The target is a glutaredoxin domain-containing protein from the 50 kb inversion clade.

Its sequence, possibly a single domain of the full protein: MRKHDSPPPPPTAPAADGNPGSSAAVPEPAASVLKLVSDTAVIIIAKRGCCMCPVVQKLLQGQGVNPPLYEFDDEHEAMVAAAVSGTVVGGGAKVVEFPAVFVGGKYFGGLERVMAAHISGELVPALKQAGALWL

The starting minibinder: DDKFKKIIKKFFKKQIKKLKRLHKKIKKLDSDDEGDDDEDAVEELKKKYKRNLRQIFEIFYFFSNLN

Predicted starting complex, target first:
């Protein structure tokens, strides 16, 4: 015999997620990264403590964007790399290197590619096409 | 013009490799069984890292001013 005596909780909107400033948690690596890459016009994916992340951030901020930074722990590197490599199409065996910049849900490249695109004048157009620049 | 951009891309690539190498050395010294004497070696490596980083931003500013 089963007994169900507990009253249901009231249908209160969950306001607990309204707490700002608790966004830096270590989420599930693969699912979280793919969602963020898909949802964000420009985002940096990097290993925690990456010395190159400030460089990439400042370069992109100098172009008028403010990309969020997703950091993963060392033990998740292989899983995150495999997950985001699955989103790289048309390049064949293109290896994702961290810090990795994603623009418009697509792998753009690492620091070397970002700077090369800047030198060639290709960086700003790519950011505009993805809607990362506000004009 | 294209030759100049190619030379700069090679130089930048070399500077990135140097930054990665310096970071590995700093991280290795920081995580290993070190005494106080290793703090001077770490600080010297951090200084080289900052110098190399400054060179990278100078390249970035140079091309921003050309455009």
């Amino acid at each position: 015999m089963r007994k169900h005596d507990s009253p249901p909780p009231p249908p209160t909107a969950p306001a607990a997620d309204g707490n700002p400033g608790s966004s830096a948690a270590v989420p599930e690596p693969a699912a979280s990264v793919l969602k963020l890459v898909s949802d964000t016009a420009v985002i940096i994916i990097a290993k925690r403590g990456c010395c190159m992340c400030p460089v990439v951030q400042k370069l992109l901020q100098g172009q008028g964007v403010n990309p969020p930074l997703y950091e993963f722990d060392d033990e998740h590197e292989a899983m995150v790399a495999a997950a985001v490599s699955g989103t790289v199409v048309g390049g064949g065996a293109k290896v994702v290197e961290f810090p990795a910049v994603f623009v418009g849900g697509k792998y753009f490249g690492g620091l070397e590619r970002v700077m090369a695109a800047h030198i060639s004048g290709e960086l700003v157009p790519a950011l505009k096409q993805a809607g990362a620049l506000w004009l | 013009d294209d030759k100049f951009k190619k030379i700069i891309k090679k130089f930048f690539k070399k500077q990135i490799k140097k930054l990665k190498r310096l970071h590995k050395k700093i991280k290795k010294l920081d995580s290993d069984d070190e005494g106080d004497d290793d703090e001077d070696a770490v600080e010297e490596l951090k200084k080289k890292y900052k110098r190399n980083l400054r060179q990278i931003f100078e390249i970035f500013y140079f091309f921003s001013n050309l455009n």

Every structure and every effect on binding here is a computational prediction, and none has been measured.

We begin with F60S. Should the binder carry it, its predicted affinity will fall. F60, on the binder's second helix, lies against the target's L59, Q63, M115 and H118. With serine there, the binder cannot be placed reliably, probably because so small and polar a side chain leaves a largely hydrophobic patch uncovered. The starting design stays as our baseline.

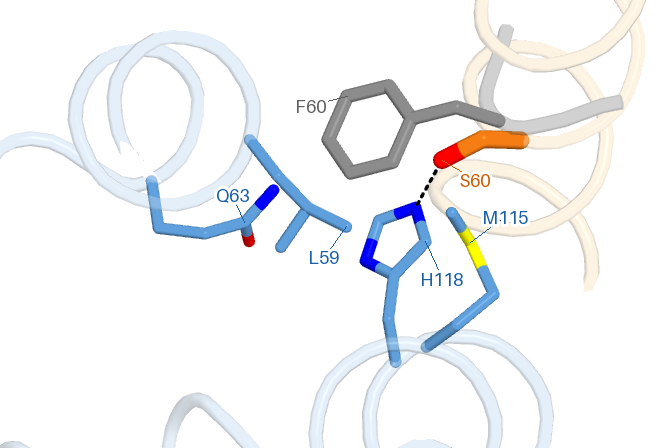
F60S near target L59, Q63, M115 and H118, with the old side chain gray, the new one orange and target residues blue. Each close-up shows one of several predicted models, with close polar atoms joined by dashes; the text follows the consensus of the predictions, so the two can differ.

Next, S64D: no real change in predicted binding. The binder's S64 hydrogen-bonds to the target's H118. Aspartate keeps that bond, adds one from its backbone and also reaches the target's Q63. The extra bonds may only repay the cost of pulling a charge out of water. We keep serine.

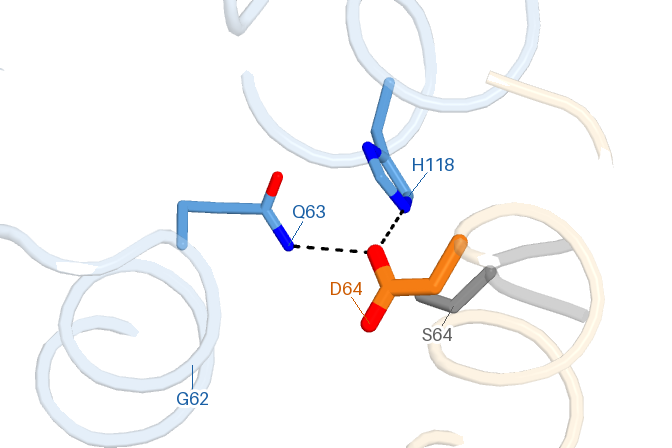
S64D with target G62, Q63 and H118.

Under Y49F, computed affinity holds about steady. The binder's tyrosine touches the target's C51 and hydrogen-bonds to its backbone. Phenylalanine lacks the hydroxyl and makes no lasting contact, so this attachment seems dispensable. The baseline is unchanged.

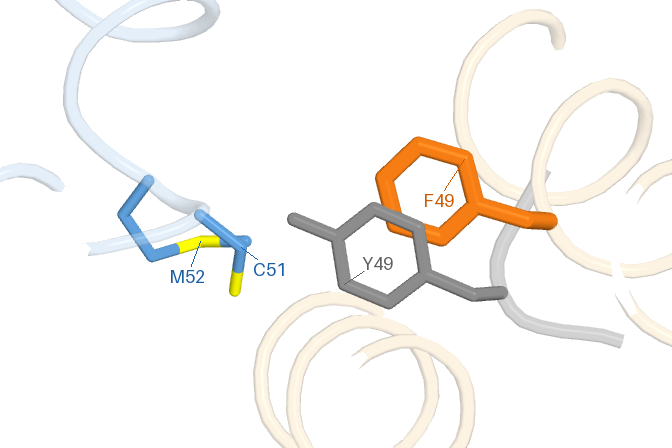
Y49F beside target C51 and M52.

For predicted binding, F60I is strongly beneficial. Isoleucine gives up the ring's side-chain contacts with the target's Q63 and H118, but keeps L59, M115 and the backbone hydrogen bond to H118. Elsewhere, the binder's I16, I56 and F63 gain contacts with the target's M52, V55 and H118, respectively, while a few first-helix contacts go, including binder K9's hydrogen bond to target S120. Taken with the serine result, this suggests a site that needs a hydrophobic group but seats a compact one better. F60I enters the baseline.

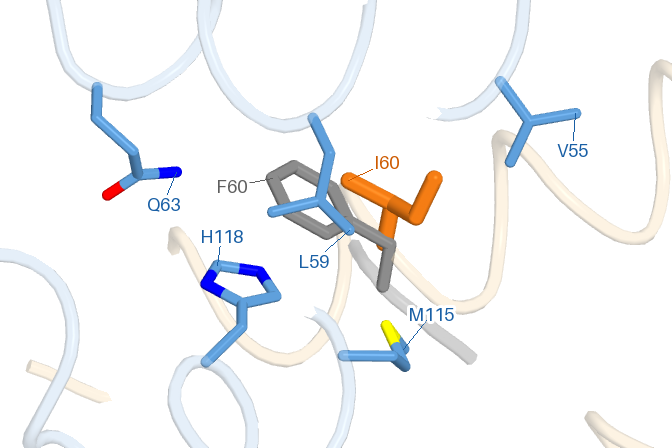
F60I among target V55, L59, Q63, M115 and H118.

Should the binder carry F12H/I16L/Y49R/F57W, its modelled affinity will fall sharply. In the baseline, F12 covers the target's L111 and M115, I16 meets M52, V55 and L111, Y49 grazes C51, and F57 lies along P54, V55 and K58. The variant has no dependable docked position. Added polarity at 12 or bulk at 57 could be responsible, but this round cannot separate the substitutions. None is kept.

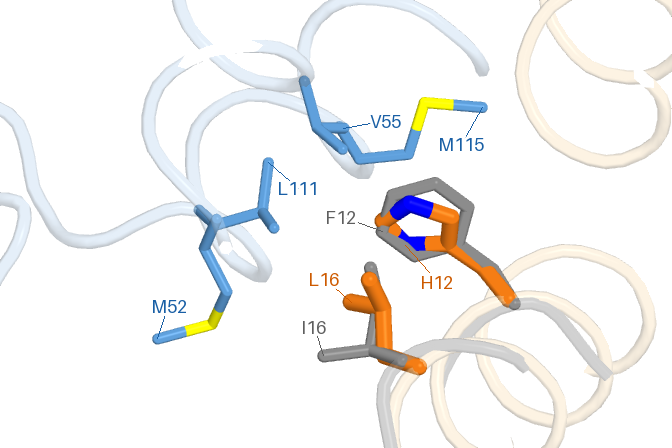
I16L and F12H, laid onto the baseline's pose, with target M52, V55, L111 and M115.

F12Q: a much worse binder, by prediction. This time position 12, on the binder's first helix, changes alone, and again no convincing complex forms. The target's L111 and M115 offer an amide little to bond with, so their hydrophobic contact with the ring is likely central. F12 stays.

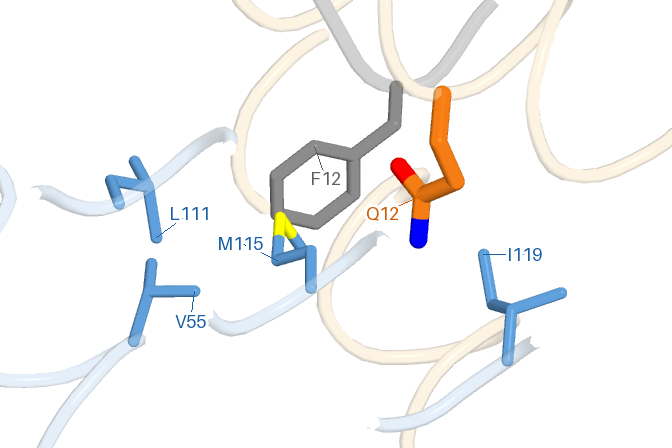
F12Q facing target V55, L111, M115 and I119.

Under K5M/I8L, expected affinity goes down steeply. The binder's K5 rests against the target's I119, and I8 brushes it. Methionine only skims that residue, and leucine loses touch. The binder's K9 and K13 also let go of the target's A116 and E112, which suggests that the first helix shifts. We can't say which substitution does it, and we drop both.

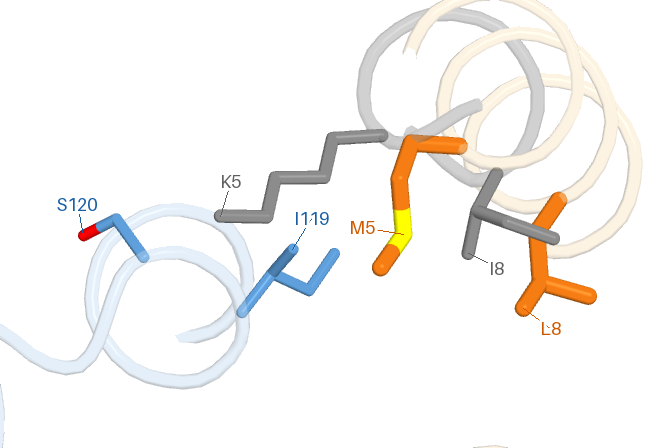
K5M and I8L near target I119 and S120.

For computed binding, F57I/F63V is beneficial. Binder position 57 withdraws from the target's P54 and V55 but keeps K58, while valine at 63 still reaches H118 and I119. The binder's I8 now settles against I119 too. Trading rings for compact side chains may let the helices sit more snugly, though neither substitution can claim the gain alone. Both join the baseline.

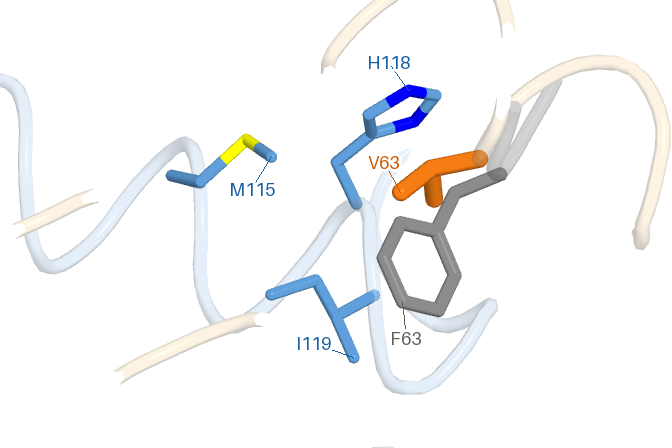
F63V with target M115, H118 and I119.

Should the binder carry S64P, its predicted affinity will fall. Proline touches the target's H118 but cannot replace serine's hydrogen bond, and the binder's N67 loses its own bond to the H118 backbone. Proline also tends to distort helices. Since aspartate was tolerated, this position seems to need a polar residue that leaves the helix end intact. We stay with serine.

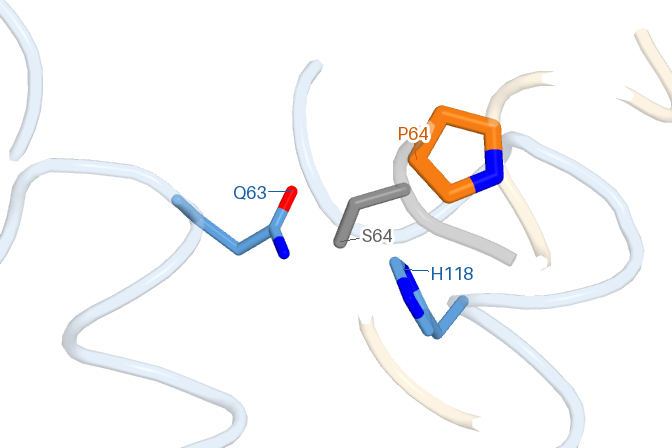
S64P beside target Q63 and H118.

K13R: essentially no change in modelled binding. The binder's lysine already lies against the target's E112, and arginine adds a salt bridge. Ion pairs near solvent often yield little, because water stabilizes the separate charges well. The baseline keeps lysine.

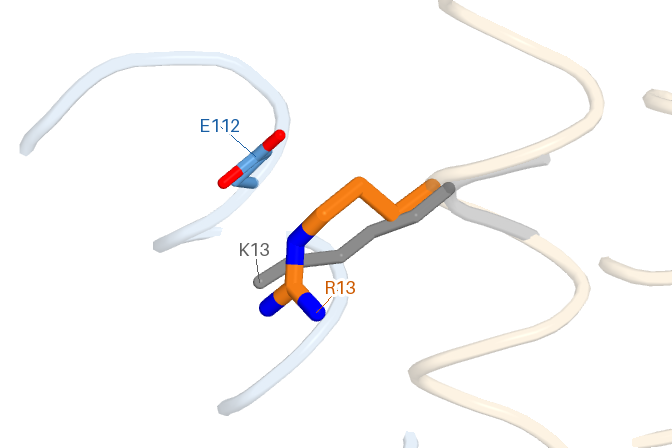
K13R with target E112.

Under I16L/V63E, computed affinity goes down a long way. The binder's I16 sits against the target's M52 and L111, and V63 against H118 and I119, but the variant finds no reliable placement. Glutamate brings a charge beside hydrophobic I119, while leucine moves the side-chain branch away from the backbone. Either could hurt, and both are discarded.

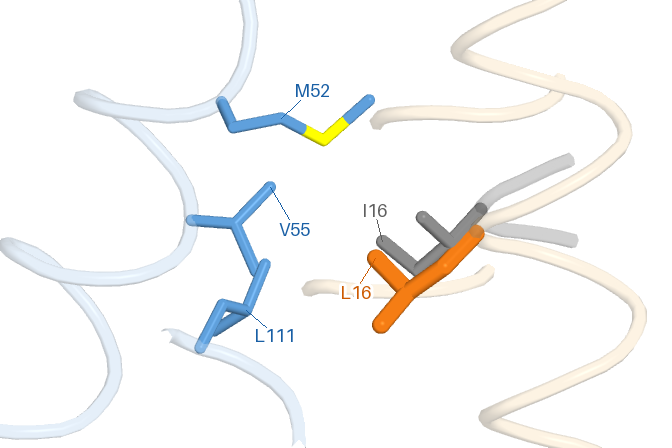
I16L near target M52, V55 and L111.

For predicted binding, I59V/Y61R is strongly detrimental. The binder's I59 only brushes the target's M115, valine loses even that, and neither residue at 61 holds a target contact. Those local differences hardly explain the loss. However, the binder's F12 moves off the target's V55 and L111 and toward I119, so the effect may be indirect, through how the binder's helices fit together. The baseline stands.

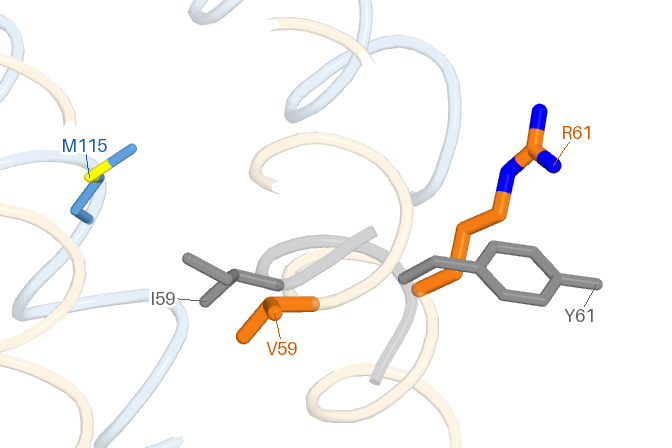
Y61R and I59V with target M115.

Should the binder carry F12L, its expected affinity will fall steeply. Phenylalanine spans the target's V55, L111 and M115, whereas leucine reaches only M115. The binder's K9 and K13 lose the target's A116 and E112, and new contacts from binder I16 to target M115 and binder S64 to target Q63 don't compensate. Hydrophobicity alone appears insufficient: the site seems to need a broad, nonpolar ring. We retain F12.

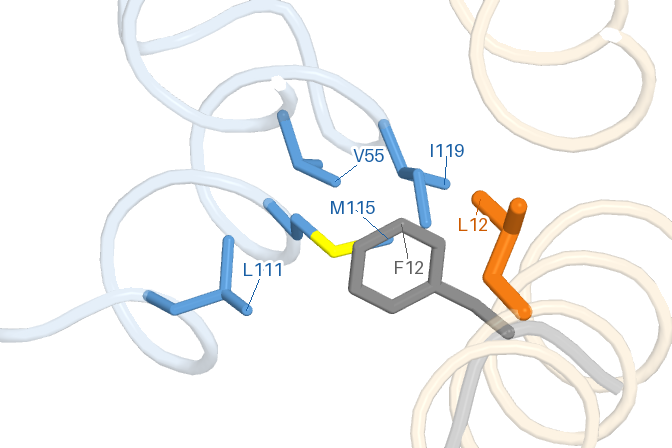
F12L among target V55, L111, M115 and I119.

I8Y: a far worse binder in the prediction. The binder's isoleucine fits against the target's I119, while tyrosine makes only glancing contact. The larger ring may simply not fit there, and we leave it behind.

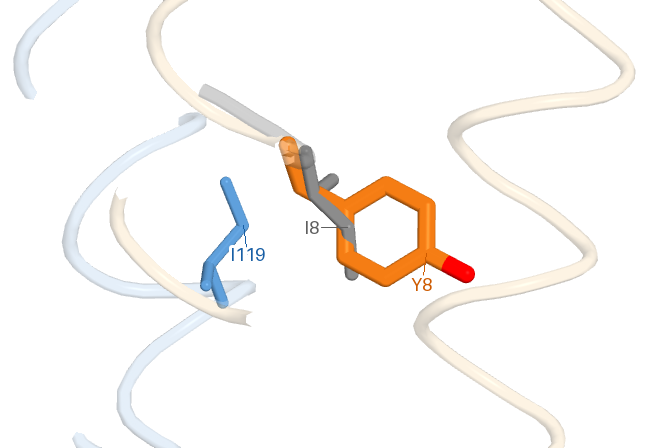
I8Y beside target I119.

Under I8V, modelled affinity holds roughly steady. Valine preserves the contact with the target's I119. Like isoleucine, it is beta-branched, forking right beside the backbone. That shape may be what matters, since tyrosine and, in an earlier pair, leucine both made poorer contact. With nothing gained, I8 remains.

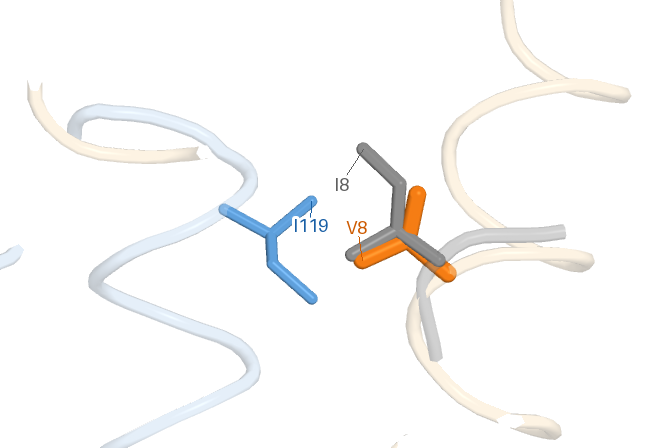
I8V with target I119.

For computed binding, I16N is highly detrimental. The binder's I16 bridges the target's M52 and L111, and with asparagine the docking becomes uncertain. An amide probably suits these hydrophobic partners poorly. Asparagine also lacks the beta branch, as does the leucine tried here in combinations. The baseline keeps I16.

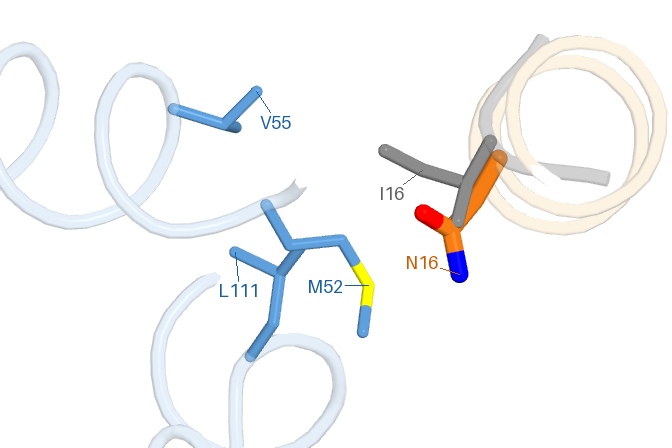
I16N, laid onto the baseline's pose, with target M52, V55 and L111.

Should the binder carry L53F, its predicted affinity will rise. Leucine, on the binder's second helix, only just reaches the target's V55. Phenylalanine lies against both P54 and V55, although the binder's F12 gives up its own V55 contact. The ring plausibly fills spare room, and aromatic faces stack well on proline. L53F joins the baseline.

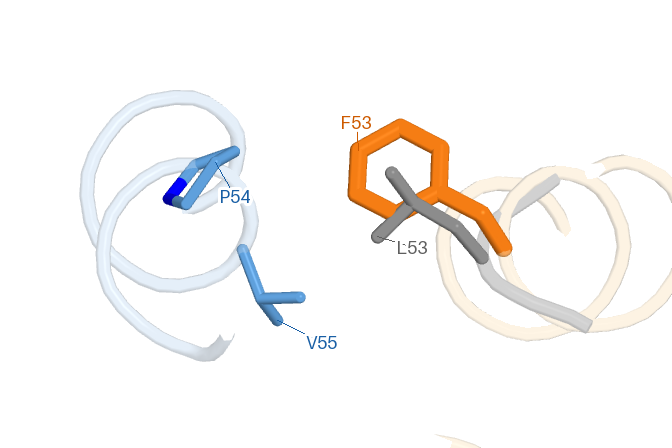
L53F near target P54 and V55.

K9M/K13R/I16T/L19Q: a better binder, as computed. All lie on the binder's first helix. Methionine at 9 keeps the target's A116 and I119 and adds M115, a natural match for a flexible, nonpolar chain. R13 forms its salt bridge with the target's E112. Threonine at 16 keeps M52 but releases L111, and glutamine at 19 trades faint contacts with C51 and V55 for one with M52. The binder's F12 regains the target's V55.

Threonine is polar but beta-branched, so shape may matter more than hydrophobicity at 16. K13R was neutral alone on an earlier baseline, and the other substitutions were never isolated, so the credit belongs to the set, which we carry forward.

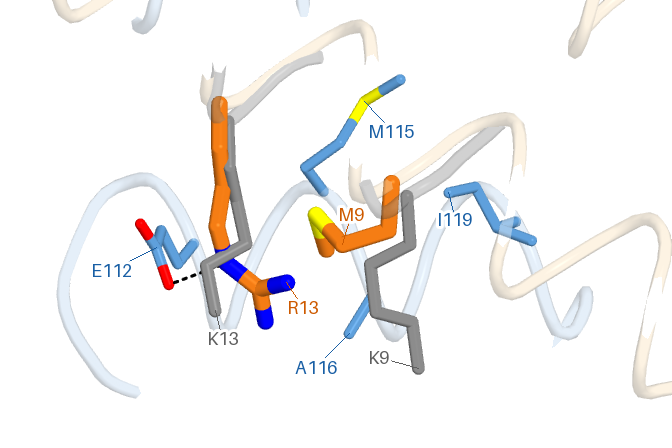
K9M and K13R with target E112, M115, A116 and I119.

That gives us the best design overall, K9M/K13R/I16T/L19Q/L53F/F57I/F60I/F63V. It has a confidently modelled interface and is predicted to bind far better than the start.

Its sequence: DDKFKKIIMKFFRKQTKKQKRLHKKIKKLDSDDEGDDDEDAVEELKKKYKRNFRQIIEIIYFVSNLN

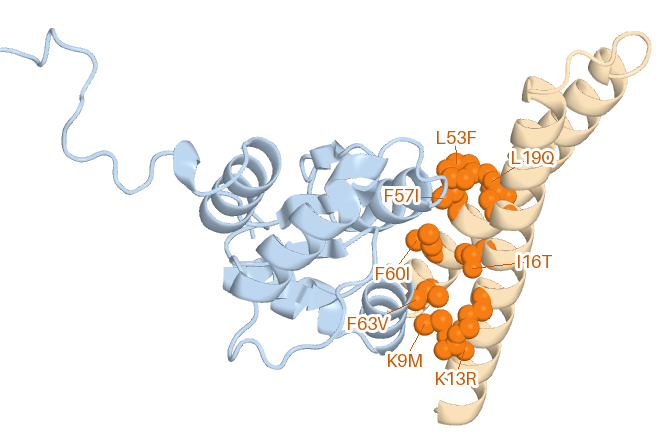
The final complex, with the target pale blue, the binder pale orange and side chains that differ from the start as orange spheres.

So what does this target want? The predictions favor a binder that covers the hydrophobic surface formed by the target's helices, from M52, P54, V55 and L59 across to L111, M115 and I119, with closely fitted side chains. On the binder, that means phenylalanine at 12 and 53, isoleucine at 60, and isoleucine or valine at 8. With less certainty, since the evidence comes from combinations, they favor methionine at 9 and beta-branched residues at 16, 57 and 63. Binder position 64 does best with a hydrogen-bonding partner for the target's H118, while the added hydrogen bonds and salt bridge bring no predicted gain by themselves.

The predictions argue against shrinking the binder's F12 or making it polar, and against tyrosine at 8, asparagine at 16, serine at 60 and proline at 64. They also counsel care with the binder's K5, I59 and Y61, and with a charge at 63, each implicated only as part of a pair.